Client: What does the starting design look like, and how does it sit on its target?

Consultant: It is a 72-residue minibinder against a secreted bacterial protein. Which sequences are you working with?

Client: The target is: MNRFSLPRPDARQCVAGLGFSALLLLASSANAAACRDITSVQQSADATRNTSMGGHVTQHIYGMTPPSGSSQKDKTLFKSRGNYDAAWRQYGYIDNPVACSGNSKFQVVSLEKLHMGKIDAYSCKQADGQGACTRWDTYMAKEISYGFVLKDGKWILNTLYPVPLD

The starting binder is: DEARAQLADYLEDLAELAKKDLKKGVRIRKRLKNNFVREDFGISEEEFDSAFESVFRDAGFSDDVIEAFLKR

The predicted pose of the binder on its target:
């Protein structure tokens, strides 16, 4: 099958216009959109809408109920909805956001690159019957992981969590 | 199916991360395994580990490194 021409817009230099123009348009369209710019991803990033769109972010937010059949136990949590919201908001400004192609993508970003101050996170040790965390260790997060999946033909924010230290 | 295709792509991203920072790769693998196995995606631990081995082998990791991941 064809390889796409990487380095040059094209080839015949500037001559073989028609063929290379069509090829350049196809190469241009071959670039996947950044996950964060996809409308369904932006919509699913709202923690109150995420579960109904198929995501799992509420299993990582202290004070929210995880999706049915899921639990916050043994997961890392943002201390608050506000810290979760800030992590998503600041992701909007990083350089080189991952492009959504294939069936899933994830990206890990430091708090420094997110321009976030120190944030405490929870490492959940126990959960109640609804899966909500009842006992935890507190740690200082250094990085956030952003996970995207293609769900029923639409990209969504599947998960967003403070990366565990160990 | 959809879950298995998603797992394969996440594992490819993990392999790229692990090439840059092996210790971080180990920590993220633990999270991914917990999410796919414990979140009832219908993927067993054996299936997860088999997919992990396949992707990491294709990415160029040695069998010794892969085995070290599996022991953690």
């Amino acid at each position: 099958m064809n390889r796409f021409s990487l380095p040059r817009p094209d080839a015949r230099q500037c001559v073989a216009g028609l063929g290379f123009s069509a090829l350049l348009l196809l190469a241009s369209s071959a670039n996947a959109a950044a996950c964060r710019d996809i409308t369904s991803v932006q919509q699913s990033a709202d923690a109150t809408r995420n579960t109904s769109m198929g995501g799992h972010v509420t299993q990582h937010i202290y004070g929210m109920t995880p999706p049915s059949g899921s639990s916050q136990k043994d997961k890392t949590l943002f201390k608050s909805r506000g810290n979760y919201d800030a992590a998503w908001r600041q992701y909007g400004y990083i350089d080189n956001p991952v492009a959504c192609s294939g069936n899933s993508k994830f990206q890990v970003v430091s708090l420094e690159k997110l321009h976030m101050g120190k944030i405490d996170a929870y490492s959940c040790k126990q959960a109640d019957g609804q899966g909500a965390c009842t006992r935890w260790d507190t740690y200082m997060a250094k990085e956030i992981s952003y996970g995207f999946v293609l769900k029923d033909g639409k990209w969504i924010l599947n998960t967003l969590y403070p990366v565990p230290l160990d | 199916d959809e879950a298995r295709a998603q797992l394969a792509d996440y594992l490819e991203d993990l392999a790229e991360l692990a090439k840059k920072d092996l210790k971080k790769g180990v920590r993220i693998r633990k999270r991914l395994k917990n999410n796919f196995v414990r979140e009832d995606f219908g993927i067993s631990e054996e299936e997860f580990d088999s997919a992990f081995e396949s992707v990491f082998r294709d990415a160029g990791f040695s069998d010794d490194v892969i085995e070290a991941f599996l022991k953690r």

Consultant: All structures and binding changes here are computed predictions, unconfirmed by measurement. Binder helix 1 lies along the target strand carrying S104, K105 and F106, with Q6, Y10 and D13 hydrogen bonding to target backbone. On helix 2, binder K24 and R27 form salt bridges with target E143, I28 rests against target F106 and V163, and R31 reaches target K75 and Y161.

Client: What happens in the trial of Y10A+L17M+R38H?

Consultant: The modelled interaction gets much weaker, and no reliable pose emerges. Alanine removes the helix 1 ring that lies across target S104, K105, F106 and V149. The other substitutions alter a hydrophobic contact with target F106 and V108 and the arginine paired with target D74, so the blame cannot be assigned.

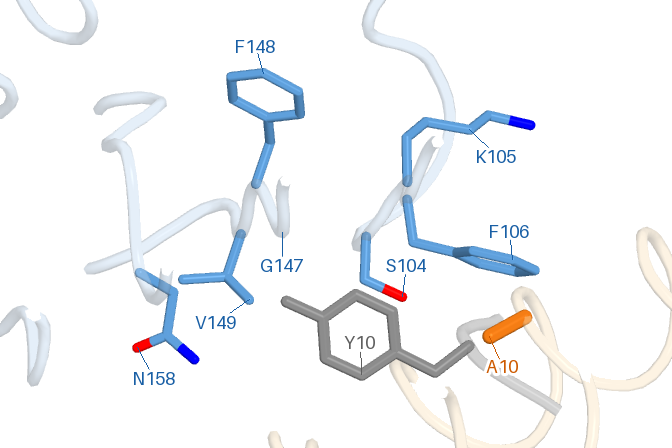
Y10A near target S104, K105, F106 and V149, with the old side chain gray, the new one orange and target residues blue. Only one of the repeated predictions is pictured each time, with dashes for its possible hydrogen bonds; the text follows the consensus of the predictions, so the two can differ.

Client: And A5V+Q6N+L32I?

Consultant: That set is predicted to be strongly deleterious, again without a dependable pose. On helix 1, A5 touches target N103, and Q6 reaches target S104, V149 and L150. Asparagine may be too short, and the β-branched valine and isoleucine are less suited to helices, but none is tested alone.

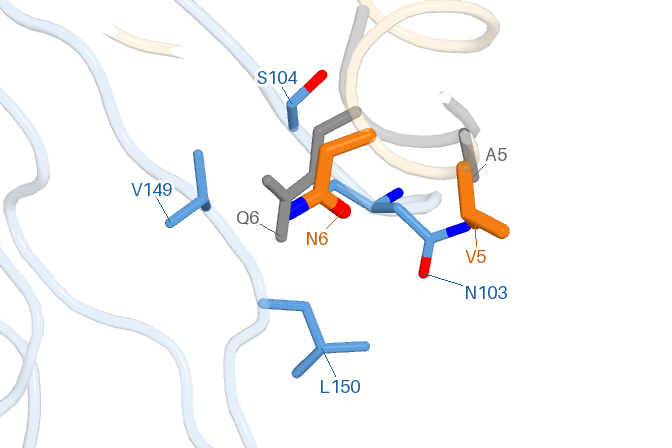
Q6N and A5V beside target N103, S104, V149 and L150.

Client: What about I28V alone?

Consultant: The modelled interaction gets far weaker. Valine trims one carbon from the helix 2 side chain that meets target F106 and V163. The starting design may depend on that packing, though there is no trustworthy pose to inspect.

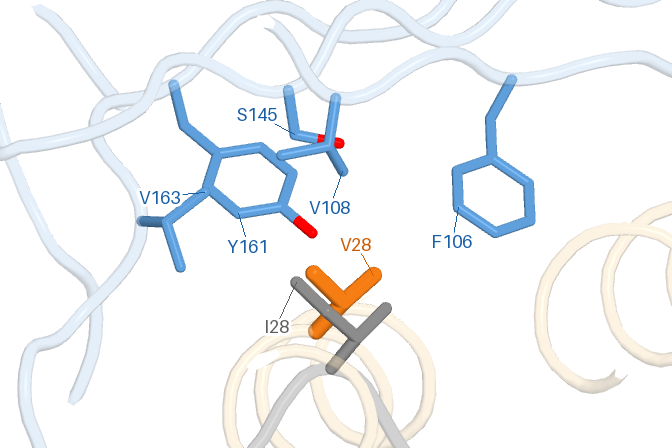
I28V near target F106, V108 and V163.

Client: How does E2R+Q6Y+R31Q fare?

Consultant: It is predicted to be strongly beneficial, and the result becomes the parent sequence. R2 removes a negative charge near target D152 and hydrogen bonds to target N103 and L150. Y6 keeps the glutamine's hydrogen bonds and adds packing against target L150. On helix 2, Q31 trades a bond to the target D74 backbone for bonds to target T76, and no longer puts a positive charge beside target K75. Any of the three could contribute.

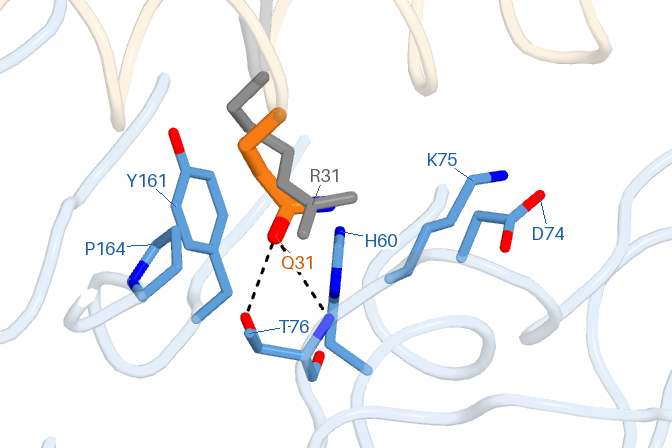
R31Q among target D74, K75, T76, Y161 and P164.

Client: What does R27M do?

Consultant: The modelled interaction gets weaker. Methionine still lies against target P164, L165 and D166, but loses the salt bridge to target E143 and the hydrogen bonds to the P164 and L165 backbone. This helix 2 site appears to need arginine's charged, hydrogen-donating tip.

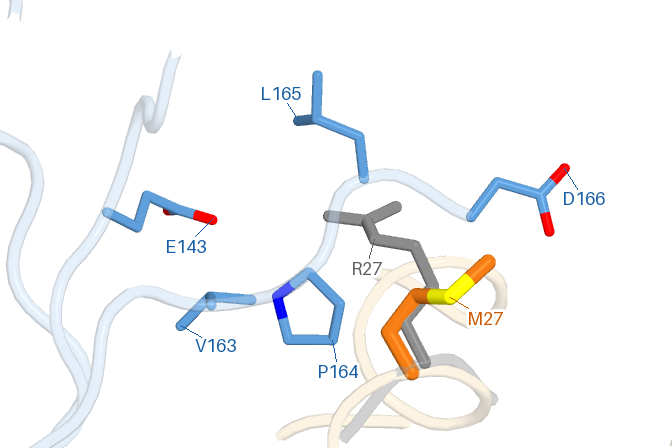
R27M beside target E143, P164, L165 and D166.

Client: And the trial of R2E+Q31Y+E39D?

Consultant: Together they are predicted to be deleterious. E2 pairs with target K151 but brings back the negative charge near target D152. Y31 keeps bonds to target T76 and adds one to H60. In the binder loop, D39 holds the salt bridge to target K75 but loses packing on G69, S70 and S71. With gains and losses mixed, the cause is unclear.

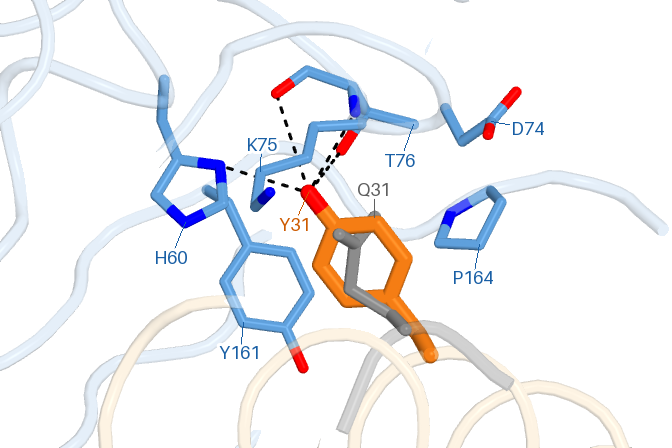
Q31Y among target H60, K75, T76 and Y161.

Client: How about R27N?

Consultant: Here the modelled interaction gets much weaker. The short asparagine loses the bridge to target E143 and the backbone bonds, and only grazes target P164, L165 and D166. Binder Q31 also loses part of its hold on target K75 and T76. Methionine at least keeps the packing, which suggests that length matters alongside charge.

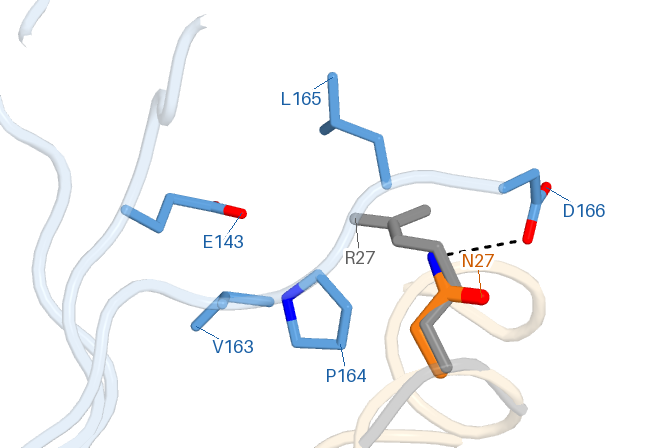
R27N near target E143, P164, L165 and D166.

Client: What comes of N34D?

Consultant: The substitution is predicted to be deleterious. N34, on helix 2, hydrogen bonds to the target D74 backbone, whereas aspartate hardly contacts D74 or K75. A short acid that cannot donate a hydrogen bond may fit poorly here, even though binder R27 gains a salt bridge to target D166.

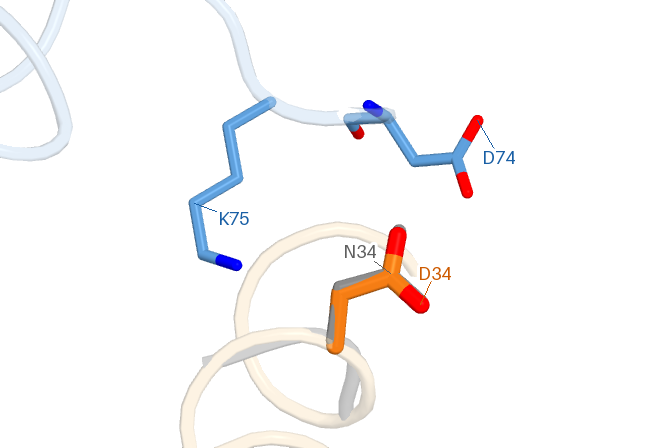
N34D next to target D74 and K75.

Client: And K24L?

Consultant: The modelled interaction gets stronger, so L24 joins the parent sequence. Leucine gives up the salt bridge to target E143, but still packs against that residue and now reaches target V108. Covering this hydrophobic spot with helix 2 is plausibly worth more than the ion pair, especially with binder R27 available to pair with E143.

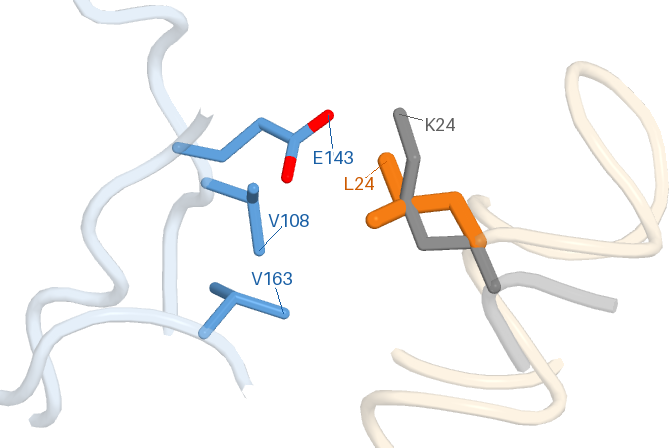
K24L beside target V108 and E143.

Client: What does I28V do in this background?

Consultant: This time it is predicted to be beneficial, and it is carried forward. Valine stays against target F106 and V163 and lets go of V108, while binder N35 regains a hydrogen bond to target Q59. Perhaps the smaller side chain fits better now that binder L24 covers V108, though other positions have changed too. A substitution's effect can reverse with its background.

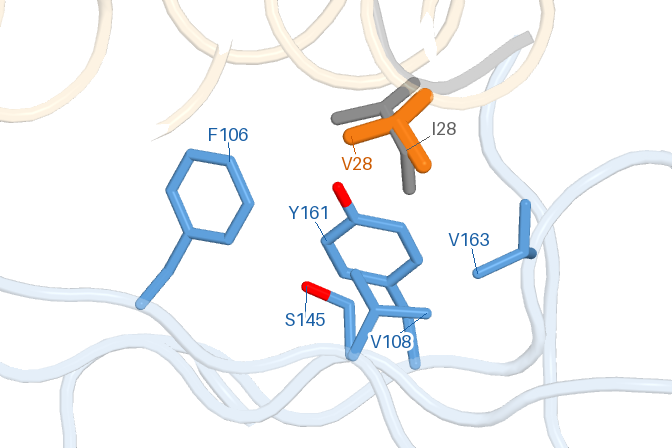
I28V with target F106, V108 and V163.

Client: What about K30F+E47M+A51M?

Consultant: The combination is predicted to be neutral, so the parent sequence stays. Helix 2 loses the contacts between K30 and target D166, and phenylalanine only brushes target D74 and P164. Positions 47 and 51, on helix 3, have no lasting target contact before or after. The lysine's contacts look dispensable.

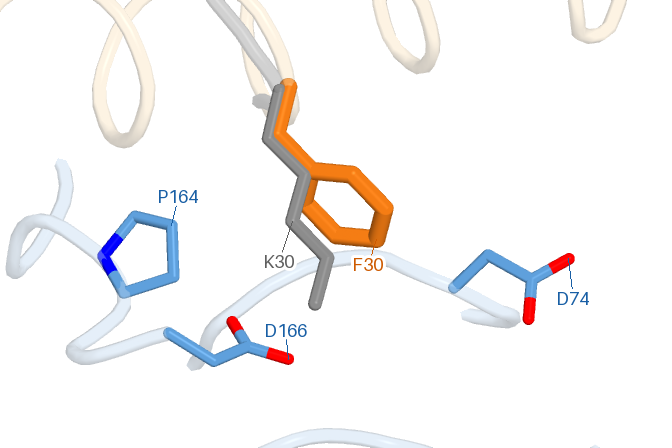
K30F near target D74, P164 and D166.

Client: And E39P?

Consultant: The modelled interaction is essentially unchanged. In this parent sequence, the loop glutamate only skims target G69 and S70, so proline has little to take away. Binder R38 picks up contacts with those same residues.

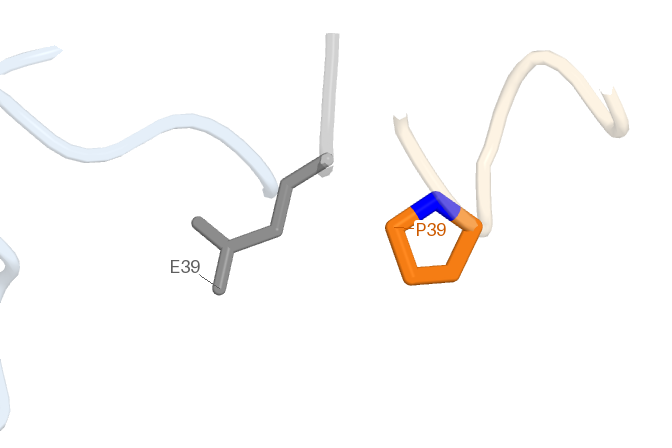
E39P with the old binder laid onto the new pose, and no target residue close enough to be drawn.

Client: How does Y6H+Y10F+Q31D turn out?

Consultant: It is predicted to be highly deleterious. H6 loses the packing and hydrogen bond to target L150. F10 keeps its ring against the target strand, but lacks the hydroxyl that can bond to the target F148 backbone, and also loses the bond to S104. The shorter D31 drops target H60, K75 and T76. Both helices lose hydrogen bonds at once, so no single substitution can be blamed.

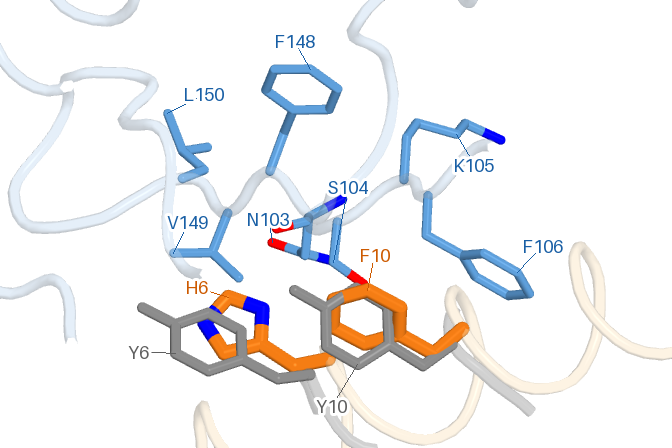
Y10F and Y6H along target S104, F106, F148 and L150.

Client: What is the result for L32N?

Consultant: The modelled interaction gets weaker. Leucine has only a glancing contact with target Y161, while asparagine packs against it and forms a hydrogen bond. However, binder Y10 loses its contacts with target S104 and K105. Leucine may support the binder's own fold from helix 2, and a new hydrogen bond is no guarantee of improvement.

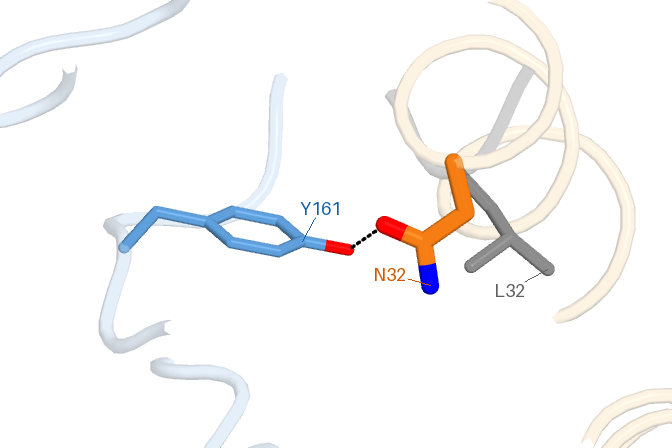
L32N beside target Y161.

Client: And R2L+D9P+E39D?

Consultant: This trial is predicted to be neutral. Position 2 is marginal by now, as either residue. P9 loses hydrogen bonds to the target N103 and S104 backbone, while D39 gains a salt bridge to target K75 and contacts with S70 and S71. These effects may cancel, so this is weak evidence that helix 1 accepts proline.

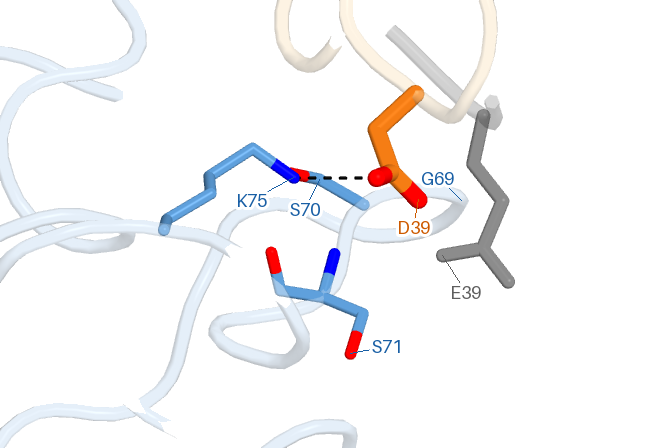
E39D near target G69, S70, S71 and K75.

Client: What happens with N34E?

Consultant: The modelled interaction stays about the same. Glutamate loses the backbone hydrogen bond to target D74 and puts a like charge near it, but also packs against it. Its extra length may provide compensation that aspartate lacks, although the two are tried in different parent sequences.

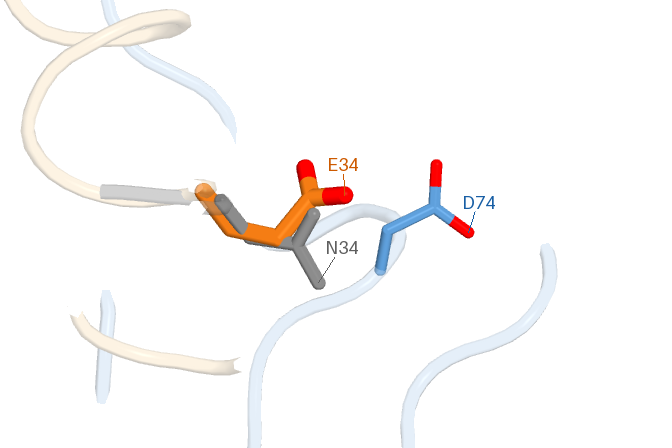
N34E beside target D74.

Client: How about E47A?

Consultant: It is predicted to be neutral. Neither side chain makes a steady target contact from helix 3, so removing the charge probably matters little to the interface.

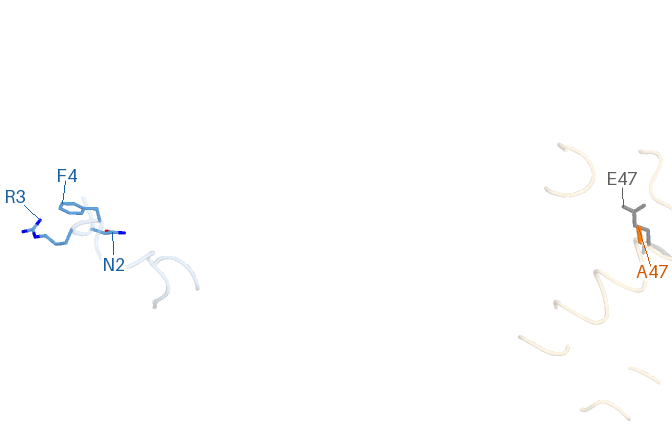
E47A with target N2, R3 and F4.

Client: And D9G+E47R+D64E?

Consultant: There is no appreciable change in the modelled interaction. Glycine gives up the aspartate's bonds to target N103 and S104, while binder Y10 gains contacts with target G147 and N158. Position 47 and position 64, on helix 4, remain off the interface. As with the proline, losing D9 appears tolerable alongside other substitutions.

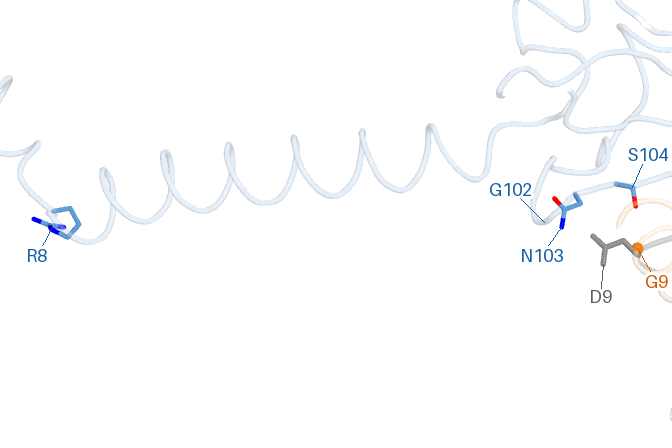
D9G near target G102, N103 and S104.

Client: What does V28A+Q31V+S44T do?

Consultant: The modelled interaction gets much weaker. A28 no longer packs against target F106 and scarcely reaches V163. V31 keeps target Y161 and P164, but loses H60 and K75 and cannot make the glutamine's hydrogen bonds to T76. Loop position 44 has no steady target contact, so the two helix 2 substitutions are the likelier causes.

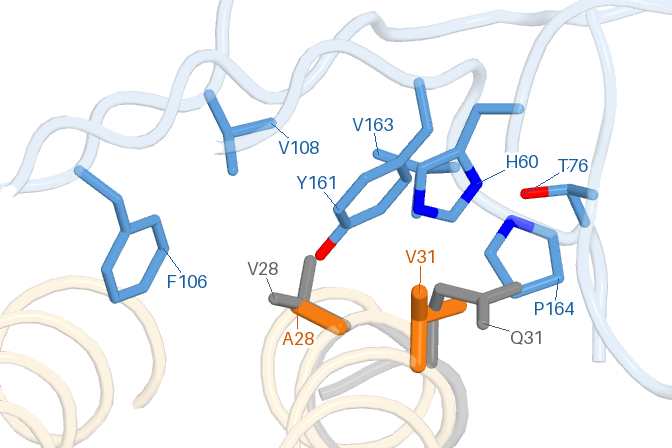
Q31V and V28A among target T76, F106, Y161, V163 and P164.

Client: Which design is best overall?

Consultant: The one carrying E2R+Q6Y+K24L+I28V+R31Q. It has a confidently modelled interface and is predicted to bind far more strongly than the start.

Its sequence is: DRARAYLADYLEDLAELAKKDLKLGVRVRKQLKNNFVREDFGISEEEFDSAFESVFRDAGFSDDVIEAFLKR

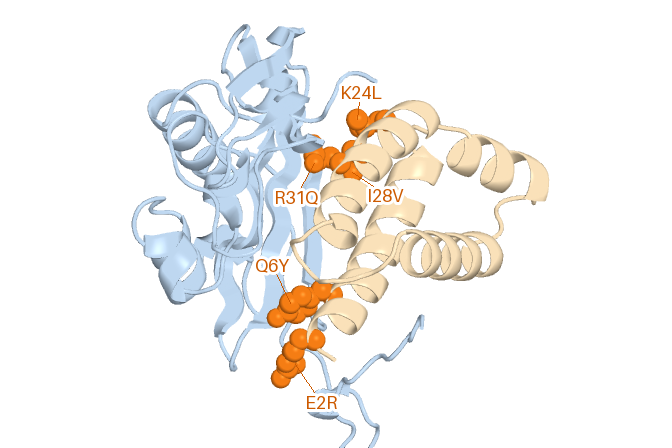
The whole final complex, with the target pale blue, the binder pale orange and side chains that differ from the start as orange spheres.

Client: So what does this target want from a binder?

Consultant: The predictions favor two helices that combine hydrophobic packing with hydrogen bonds to exposed target backbone. On helix 1, they favor tyrosines at 6 and 10, which pack along the target strand and reach the backbone of target L150 and F148. Binder D13 pairs with target K105 and L14 covers target F106, though neither is varied.

On helix 2, they favor leucine at 24 against target V108, and valine at 28, in this background, against target F106 and V163. Arginine at 27 has the clearest support, reaching both target E143 and the P164 and L165 backbone. Glutamine at 31 suits target T76, although, like the tyrosines, it is only ever changed alongside other positions.

The predictions argue against methionine or asparagine at 27, asparagine at 32 and aspartate at 34. Combinations that shrink positions 6 or 10, or put a short side chain at 31, also fare badly. Positions 9, 30 and 39 look more forgiving, and the substitutions tried on helices 3 and 4 bring no predicted gain.